# Designing a minibinder against HmoA

The target is HmoA, a heme-degrading monooxygenase from Streptomycetaceae.

Target sequence: MVLEIAAMEIRAGAEDEFTAAYAEVRRSVLTHPGVHEIRLVRGVESTSRFMLLVEWEDVSTHEKFRQSEQFQTWRWTLAPYLAAPSQGEHYRDV

Starting binder, 90 residues: GKEFKKLLKEFKKDFKKLKKKKGGNYDEKDKKALFNRYFDKNSDLELNYFNLLRMTSSSAIKSYLDSIKDKDEREMLELMIKINEDVKKQ

Predicted structure:
Amino acid sequence: MVLEIAAMEIRAGAEDEFTAAYAEVRRSVLTHPGVHEIRLVRGVESTSRFMLLVEWEDVSTHEKFRQSEQFQTWRWTLAPYLAAPSQGEHYRDV
Amino acid sequence: GKEFKKLLKEFKKDFKKLKKKKGGNYDEKDKKALFNRYFDKNSDLELNYFNLLRMTSSSAIKSYLDSIKDKDEREMLELMIKINEDVKKQ
């Protein structure tokens, strides 16, 4: 199990549209083999800043997902809302 | 810069291969697969491409492209916009 964490800075004023778009595409991601959990959380202090948290079986499962049509839909749906480049990293519990 | 010069060269080669494989009949799915490879390599490219797609006027698009200092990145984005337009016409 690894936790992917990615900061997503959203264009000011587009946050509600972004969360609605996320709700649409998250259903598809949860059906992909080896996805255990997906959460999107919103900053209290910085209300245009979000953190994506995805529990993957392992890093290779995430890599396989990135080659899928589900990922194409994810990227093309959500990337239009970004105000800054976004990149995720993987973590394990200590 | 050096990074975008290499990316542009690779992108042109990959696009040429795609056109040959599909006999010029590549579609939206083919475009997304091609562009995803390069968005994975450079997230500034991804951001700039989707910013340009939101723009509805020629003058806004031109101003945005002119603000991109790297000439190879500008050329790559221009090619991506043209590919998107070509796919939409099919």

The target's site spans a helical stretch from Arg66 to Pro80, the loop from Leu82 to Gln87, and Arg11 on another loop. The binder meets it with its second and third helices. Every structure and effect on binding described here is computed, not measured.

## Phe35Trp and Phe50Tyr

Were the binder to carry Phe35Trp and Phe50Tyr, how would it fare?

Result: Likely far worse than the start. Both phenylalanines lie against target Trp76, and Phe50 also meets Ala79 and Pro80. The variant has no reliable placement; extra bulk or polarity may be responsible.

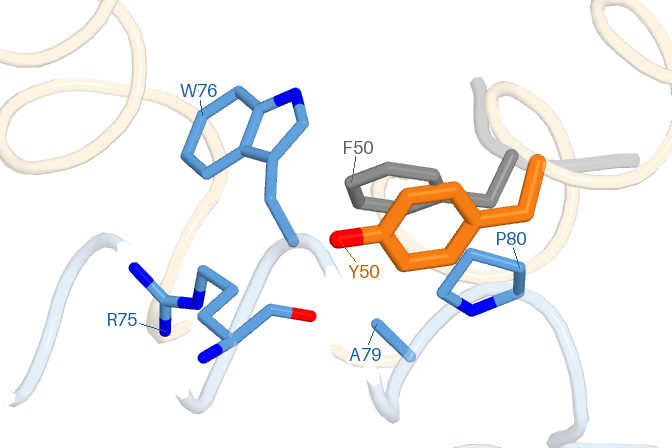
Phe50Tyr overlaid on the earlier pose near Arg75, Trp76, Ala79 and Pro80, with the old side chain gray, the new orange and target residues blue. Here and below, any dashes link polar atoms that lie close in one sampled model; some don't hold up in repeat predictions, and the text doesn't count them.

## Asp44Phe and Leu47Phe

What happens to predicted binding with Asp44Phe and Leu47Phe?

Result: It improves, making this the best design so far. Phe44 rests on target Pro85, which aspartate only grazed. Phe47 keeps leucine's contacts from Leu82 to Pro85, and binder Phe50 gains target Arg75. Broad rings plausibly suit this nonpolar loop.

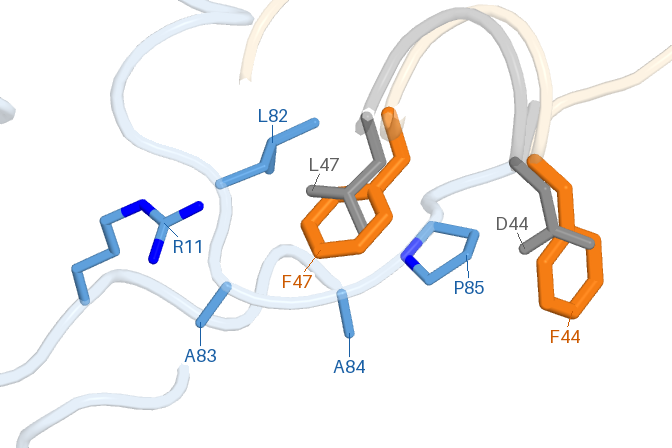
Asp44Phe and Leu47Phe beside target Leu82 to Pro85.

## Glu46Asn and Phe47Leu

Is any binding penalty expected from Glu46Asn and Phe47Leu?

Result: Yes, a large one. Neutral Asn46 loses glutamate's salt bridge to target Arg75 and hardly reaches Ala79. Leu47 still covers the loop, but binder Phe50 leaves Arg75. The lost charge pair is a plausible cause, though both changes may contribute.

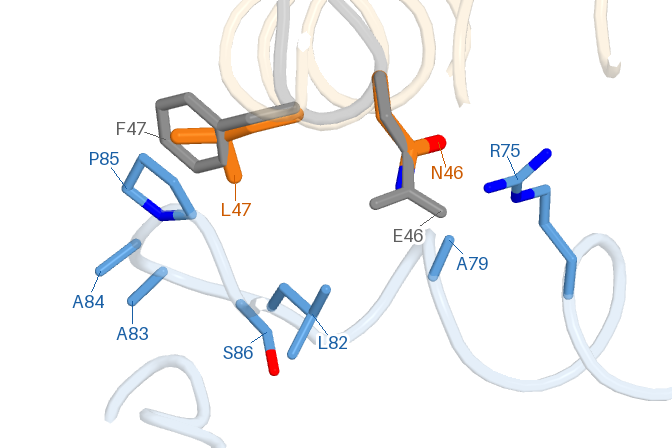
Glu46Asn and Phe47Leu near target Arg75, Ala79 and Leu82 to Ser86.

## Tyr49Phe and Phe50Trp

Do Tyr49Phe and Phe50Trp impair modelled binding?

Result: Yes, it is impaired. Phe49 settles against target Trp76, which tyrosine only brushed, but Trp50 lacks phenylalanine's contact with Arg75. Binder Glu46 also loses Ala79, and Phe47 loses Leu82, suggesting that the larger ring displaces its neighbours.

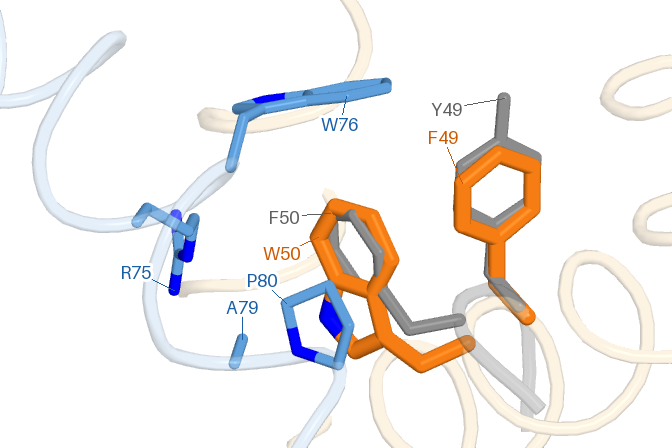
Tyr49Phe and Phe50Trp near target Arg75, Trp76, Ala79 and Pro80.

## Arg54Met

Is the Arg54Met variant predicted to gain or lose affinity?

Result: It loses a great deal. Binder Arg54 lies against target Arg11 despite their like charges. Methionine meets Pro80 instead, and binder Glu46 loses Ala79. Arginines can stack their flat ends, so this contact may be worth more than the repulsion costs.

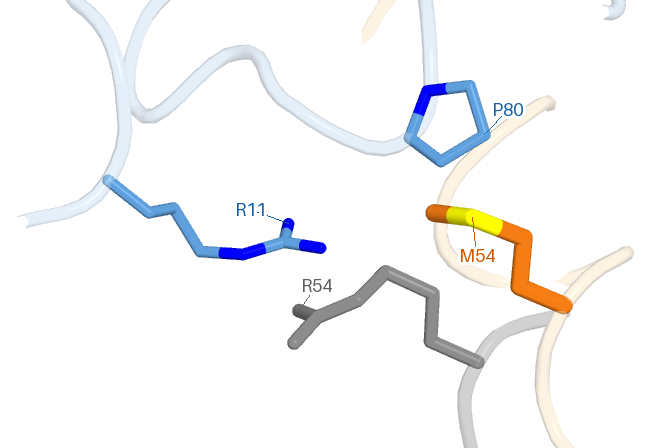
Arg54Met with target Arg11 and Pro80.

## Lys32Pro

How would a binder with Lys32Pro compare with the best design so far?

Result: Likely worse. Proline keeps lysine's contacts with target Gln72 and Trp76, but binder Lys29 no longer packs against target Glu69. Lacking a backbone amide hydrogen, proline may distort the second helix.

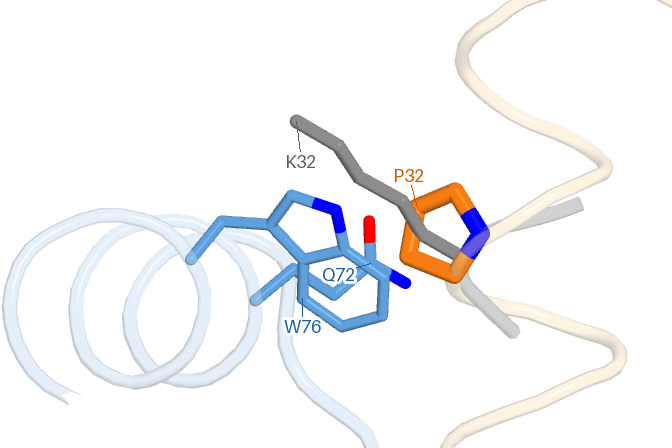
Lys32Pro with target Gln72 and Trp76.

## Lys31Arg and Phe39Gln

What do Lys31Arg and Phe39Gln do to predicted binding?

Result: It gets much weaker. Arg31 moves onto target Trp76, which lysine scarcely reached. Gln39 keeps Arg75 but loses Trp76, as does binder Phe35. Although binder Tyr49 and Leu53 also close in on Trp76, the newcomers apparently cannot replace the two phenylalanines.

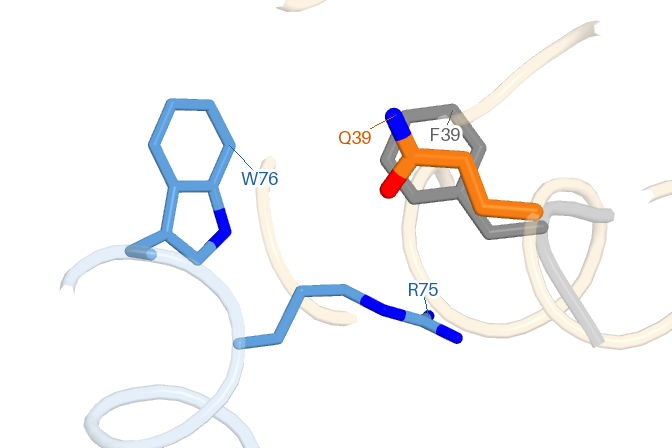
Phe39Gln with target Arg75 and Trp76.

## Glu46Asp and Leu53Met

Is there a predicted penalty for Glu46Asp and Leu53Met?

Result: Yes, there is. Shorter Asp46 preserves the salt bridge to target Arg75 but loses Ala79. Leu53 only skimmed Trp76, and methionine makes no lasting contact. Reach may matter alongside charge at position 46.

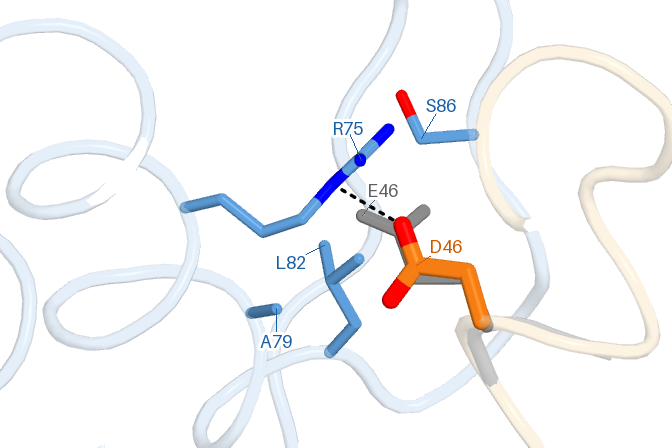
Glu46Asp near target Arg75, Ala79, Leu82 and Ser86.

## Ala33Phe and Ser43Asp

Are Ala33Phe and Ser43Asp expected to impair binding?

Result: Yes, severely. Binder Ala33 sits just within reach of target Gln72, and Ser43 of Pro85 to Gln87. The variant has no dependable pose, which such faint original contacts do not explain.

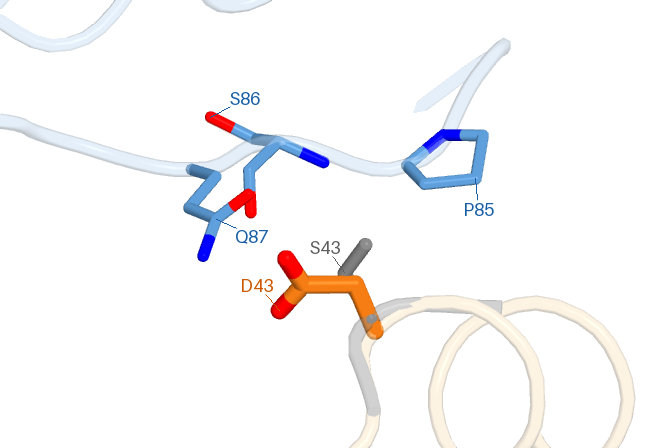
Ser43Asp near target Pro85, Ser86 and Gln87.

## Glu46Arg and Asn51Tyr

Does modelled affinity rise or fall with Glu46Arg and Asn51Tyr?

Result: It falls sharply. No trustworthy complex emerges. Arg46 puts a positive charge where glutamate paired with target Arg75, a likely source of repulsion. Tyr51 also adds bulk where asparagine only grazed Leu82.

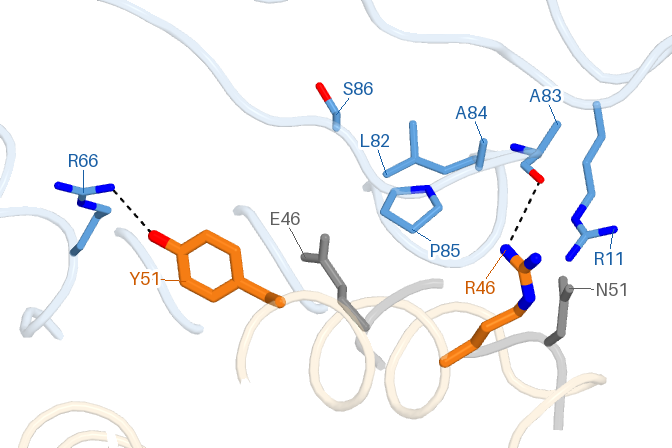
Glu46Arg and Asn51Tyr near target Arg11, Arg66 and Leu82 to Ser86.

## Lys32Leu and Phe39Ala

How would the binder fare with Lys32Leu and Phe39Ala?

Result: Likely far worse. Its placement becomes uncertain. Alanine removes the ring covering target Arg75 and Trp76, while leucine replaces a long, charged side chain beside Gln72 and Trp76. Their effects cannot be separated.

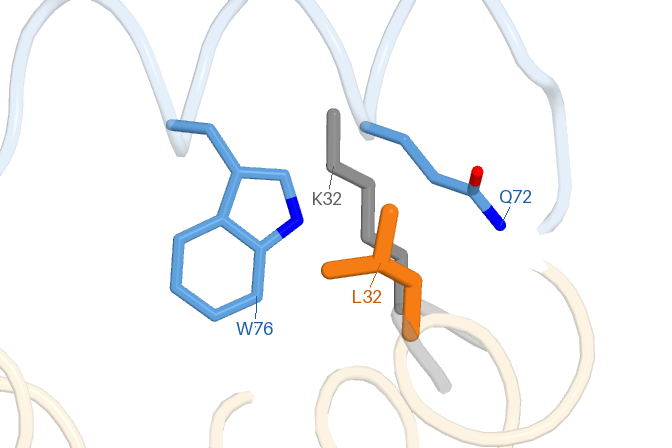
Lys32Leu with target Gln72 and Trp76.

## Phe44Leu

What happens to computed binding with Phe44Leu?

Result: It weakens greatly. Leucine hardly reaches target Pro85, and the second helix's contacts rearrange, costing binder Lys29 its salt bridge to target Glu69. This lone change suggests that hydrophobicity is insufficient here: an aromatic face stacks well on proline.

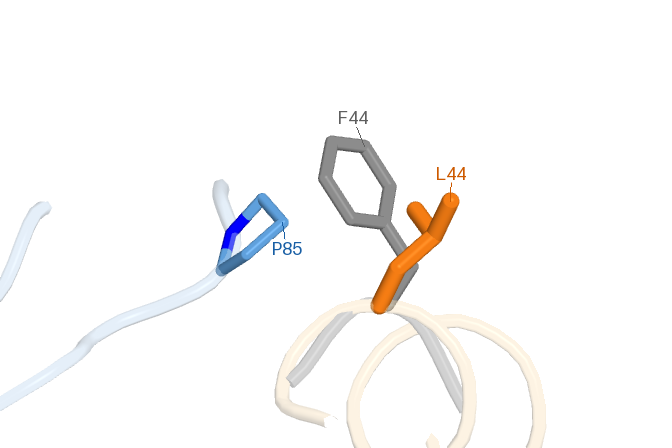
Phe44Leu with target Pro85.

## Phe47Ser and Asn51Asp

Should we expect a binding penalty from Phe47Ser and Asn51Asp?

Result: Yes, a heavy one. Small, polar Ser47 retains only target Pro85, giving up Leu82, Ala83 and Ala84. Asp51 stays as marginal to Leu82 as asparagine was. Uncovering the nonpolar loop is the likelier cause.

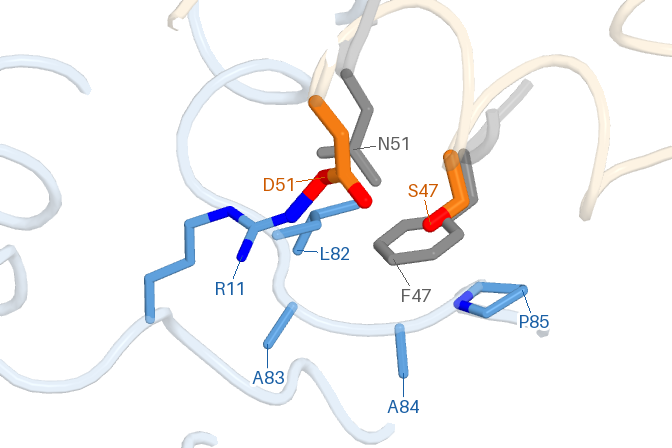
Phe47Ser and Asn51Asp near target Arg11 and Leu82 to Pro85.

## Phe39Asp

Does Phe39Asp impair predicted binding?

Result: Yes, greatly. The variant finds no credible pose. Aspartate might seem a partner for target Arg75, but phenylalanine covers both that residue and Trp76. The position apparently needs nonpolar surface more than an opposite charge.

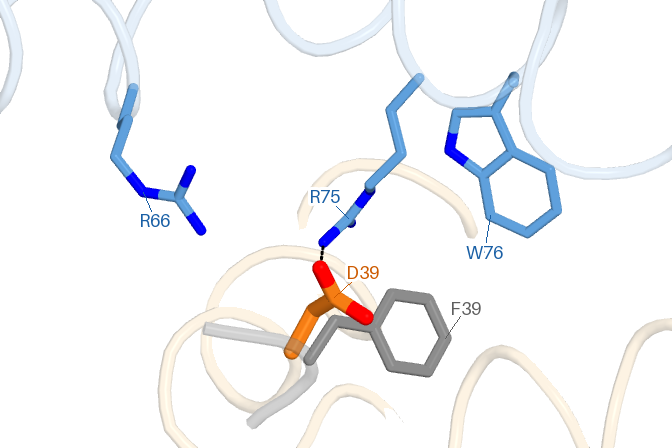
Phe39Asp near target Arg66, Arg75 and Trp76.

## Phe39Leu and Tyr49Met

Do Phe39Leu and Tyr49Met gain or lose predicted affinity?

Result: Neither; it is about level, and the changes are not kept. Leu39 holds target Arg75 but loses Trp76, which binder Met49, Lys31 and Leu53 now lie against. Leucine may preserve enough nonpolar packing, or these neighbours may compensate.

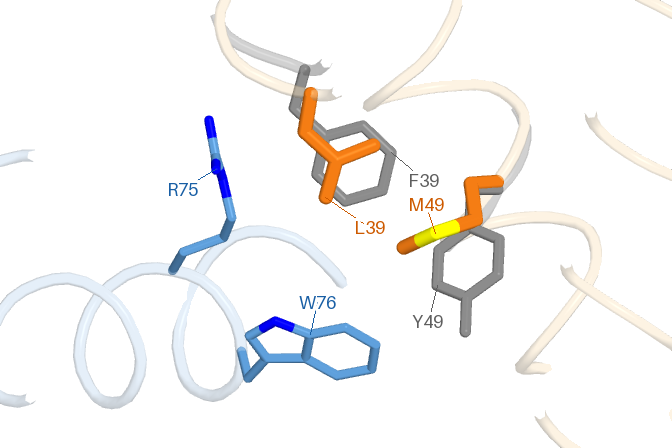
Phe39Leu and Tyr49Met with target Arg75 and Trp76.

## Asp40Lys and Phe50Ala

Were the binder to carry Asp40Lys and Phe50Ala, how would it compare?

Result: Likely far worse. No convincing pose remains. Lysine reverses the charge that bridged target Arg66 and Arg75, while alanine removes the ring against Arg75, Trp76, Ala79 and Pro80. Either could be enough.

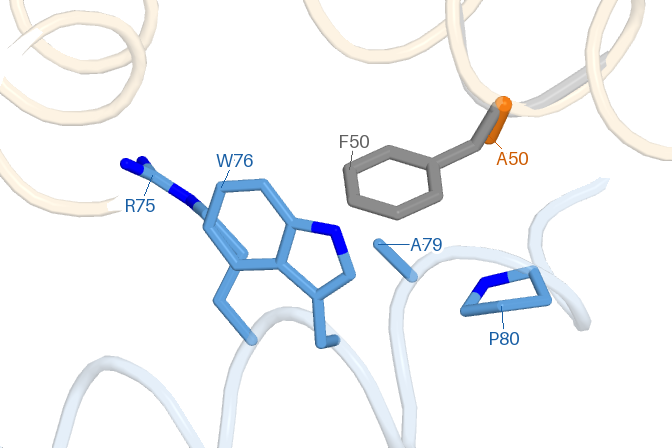
Phe50Ala overlaid on the earlier pose near target Arg75, Trp76, Ala79 and Pro80.

## Lys32Arg

What does Lys32Arg do to predicted binding?

Result: It improves, and the change is kept. Arginine meets target Gln72 and Trp76 just as lysine did, while binder Asn36 loses a backbone hydrogen bond to Arg75. The contacts do not explain the gain, though arginine's flat, charged end may lie better against tryptophan.

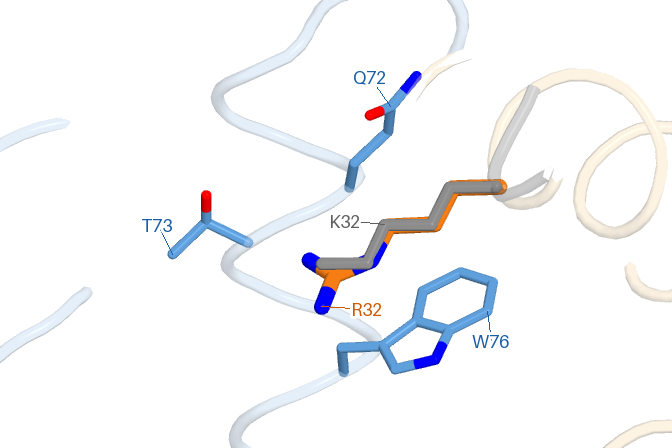
Lys32Arg with target Gln72, Thr73 and Trp76.

## What this target wants from a binder

The best design overall carries Lys32Arg, Asp44Phe and Leu47Phe. It is predicted to bind far better than the start, with a confidently modelled interface.

Final sequence: GKEFKKLLKEFKKDFKKLKKKKGGNYDEKDKRALFNRYFDKNSFLEFNYFNLLRMTSSSAIKSYLDSIKDKDEREMLELMIKINEDVKKQ

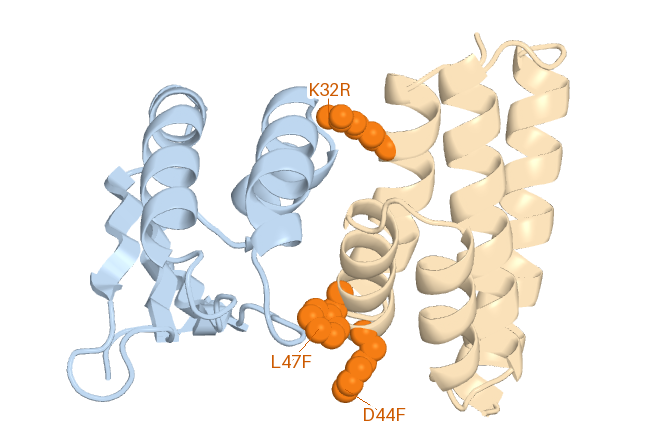
The final complex, with the target pale blue, the binder pale orange and changed side chains as orange spheres.

The predictions favor nonpolar cover around target Trp76, supplied by binder Phe35, Phe39 and Phe50, and aromatic rings at 44 and 47 over the Leu82 to Pro85 loop. Leucine at 39 is tolerated, at least alongside Met49. Binder Asp40 and Glu46 provide acidic partners for target Arg75, with Asp40 also bridging Arg66. Arginine is favored at 32, against Gln72 and Trp76, and at 54, despite neighbouring target Arg11.

The predictions argue against aspartate at 39, leucine at 44, proline at 32 and methionine at 54. Less certainly, since these changes come in pairs, they discourage reversing the charge at 40 or 46, shortening Glu46, shrinking Phe47, and making Phe50 either larger or smaller.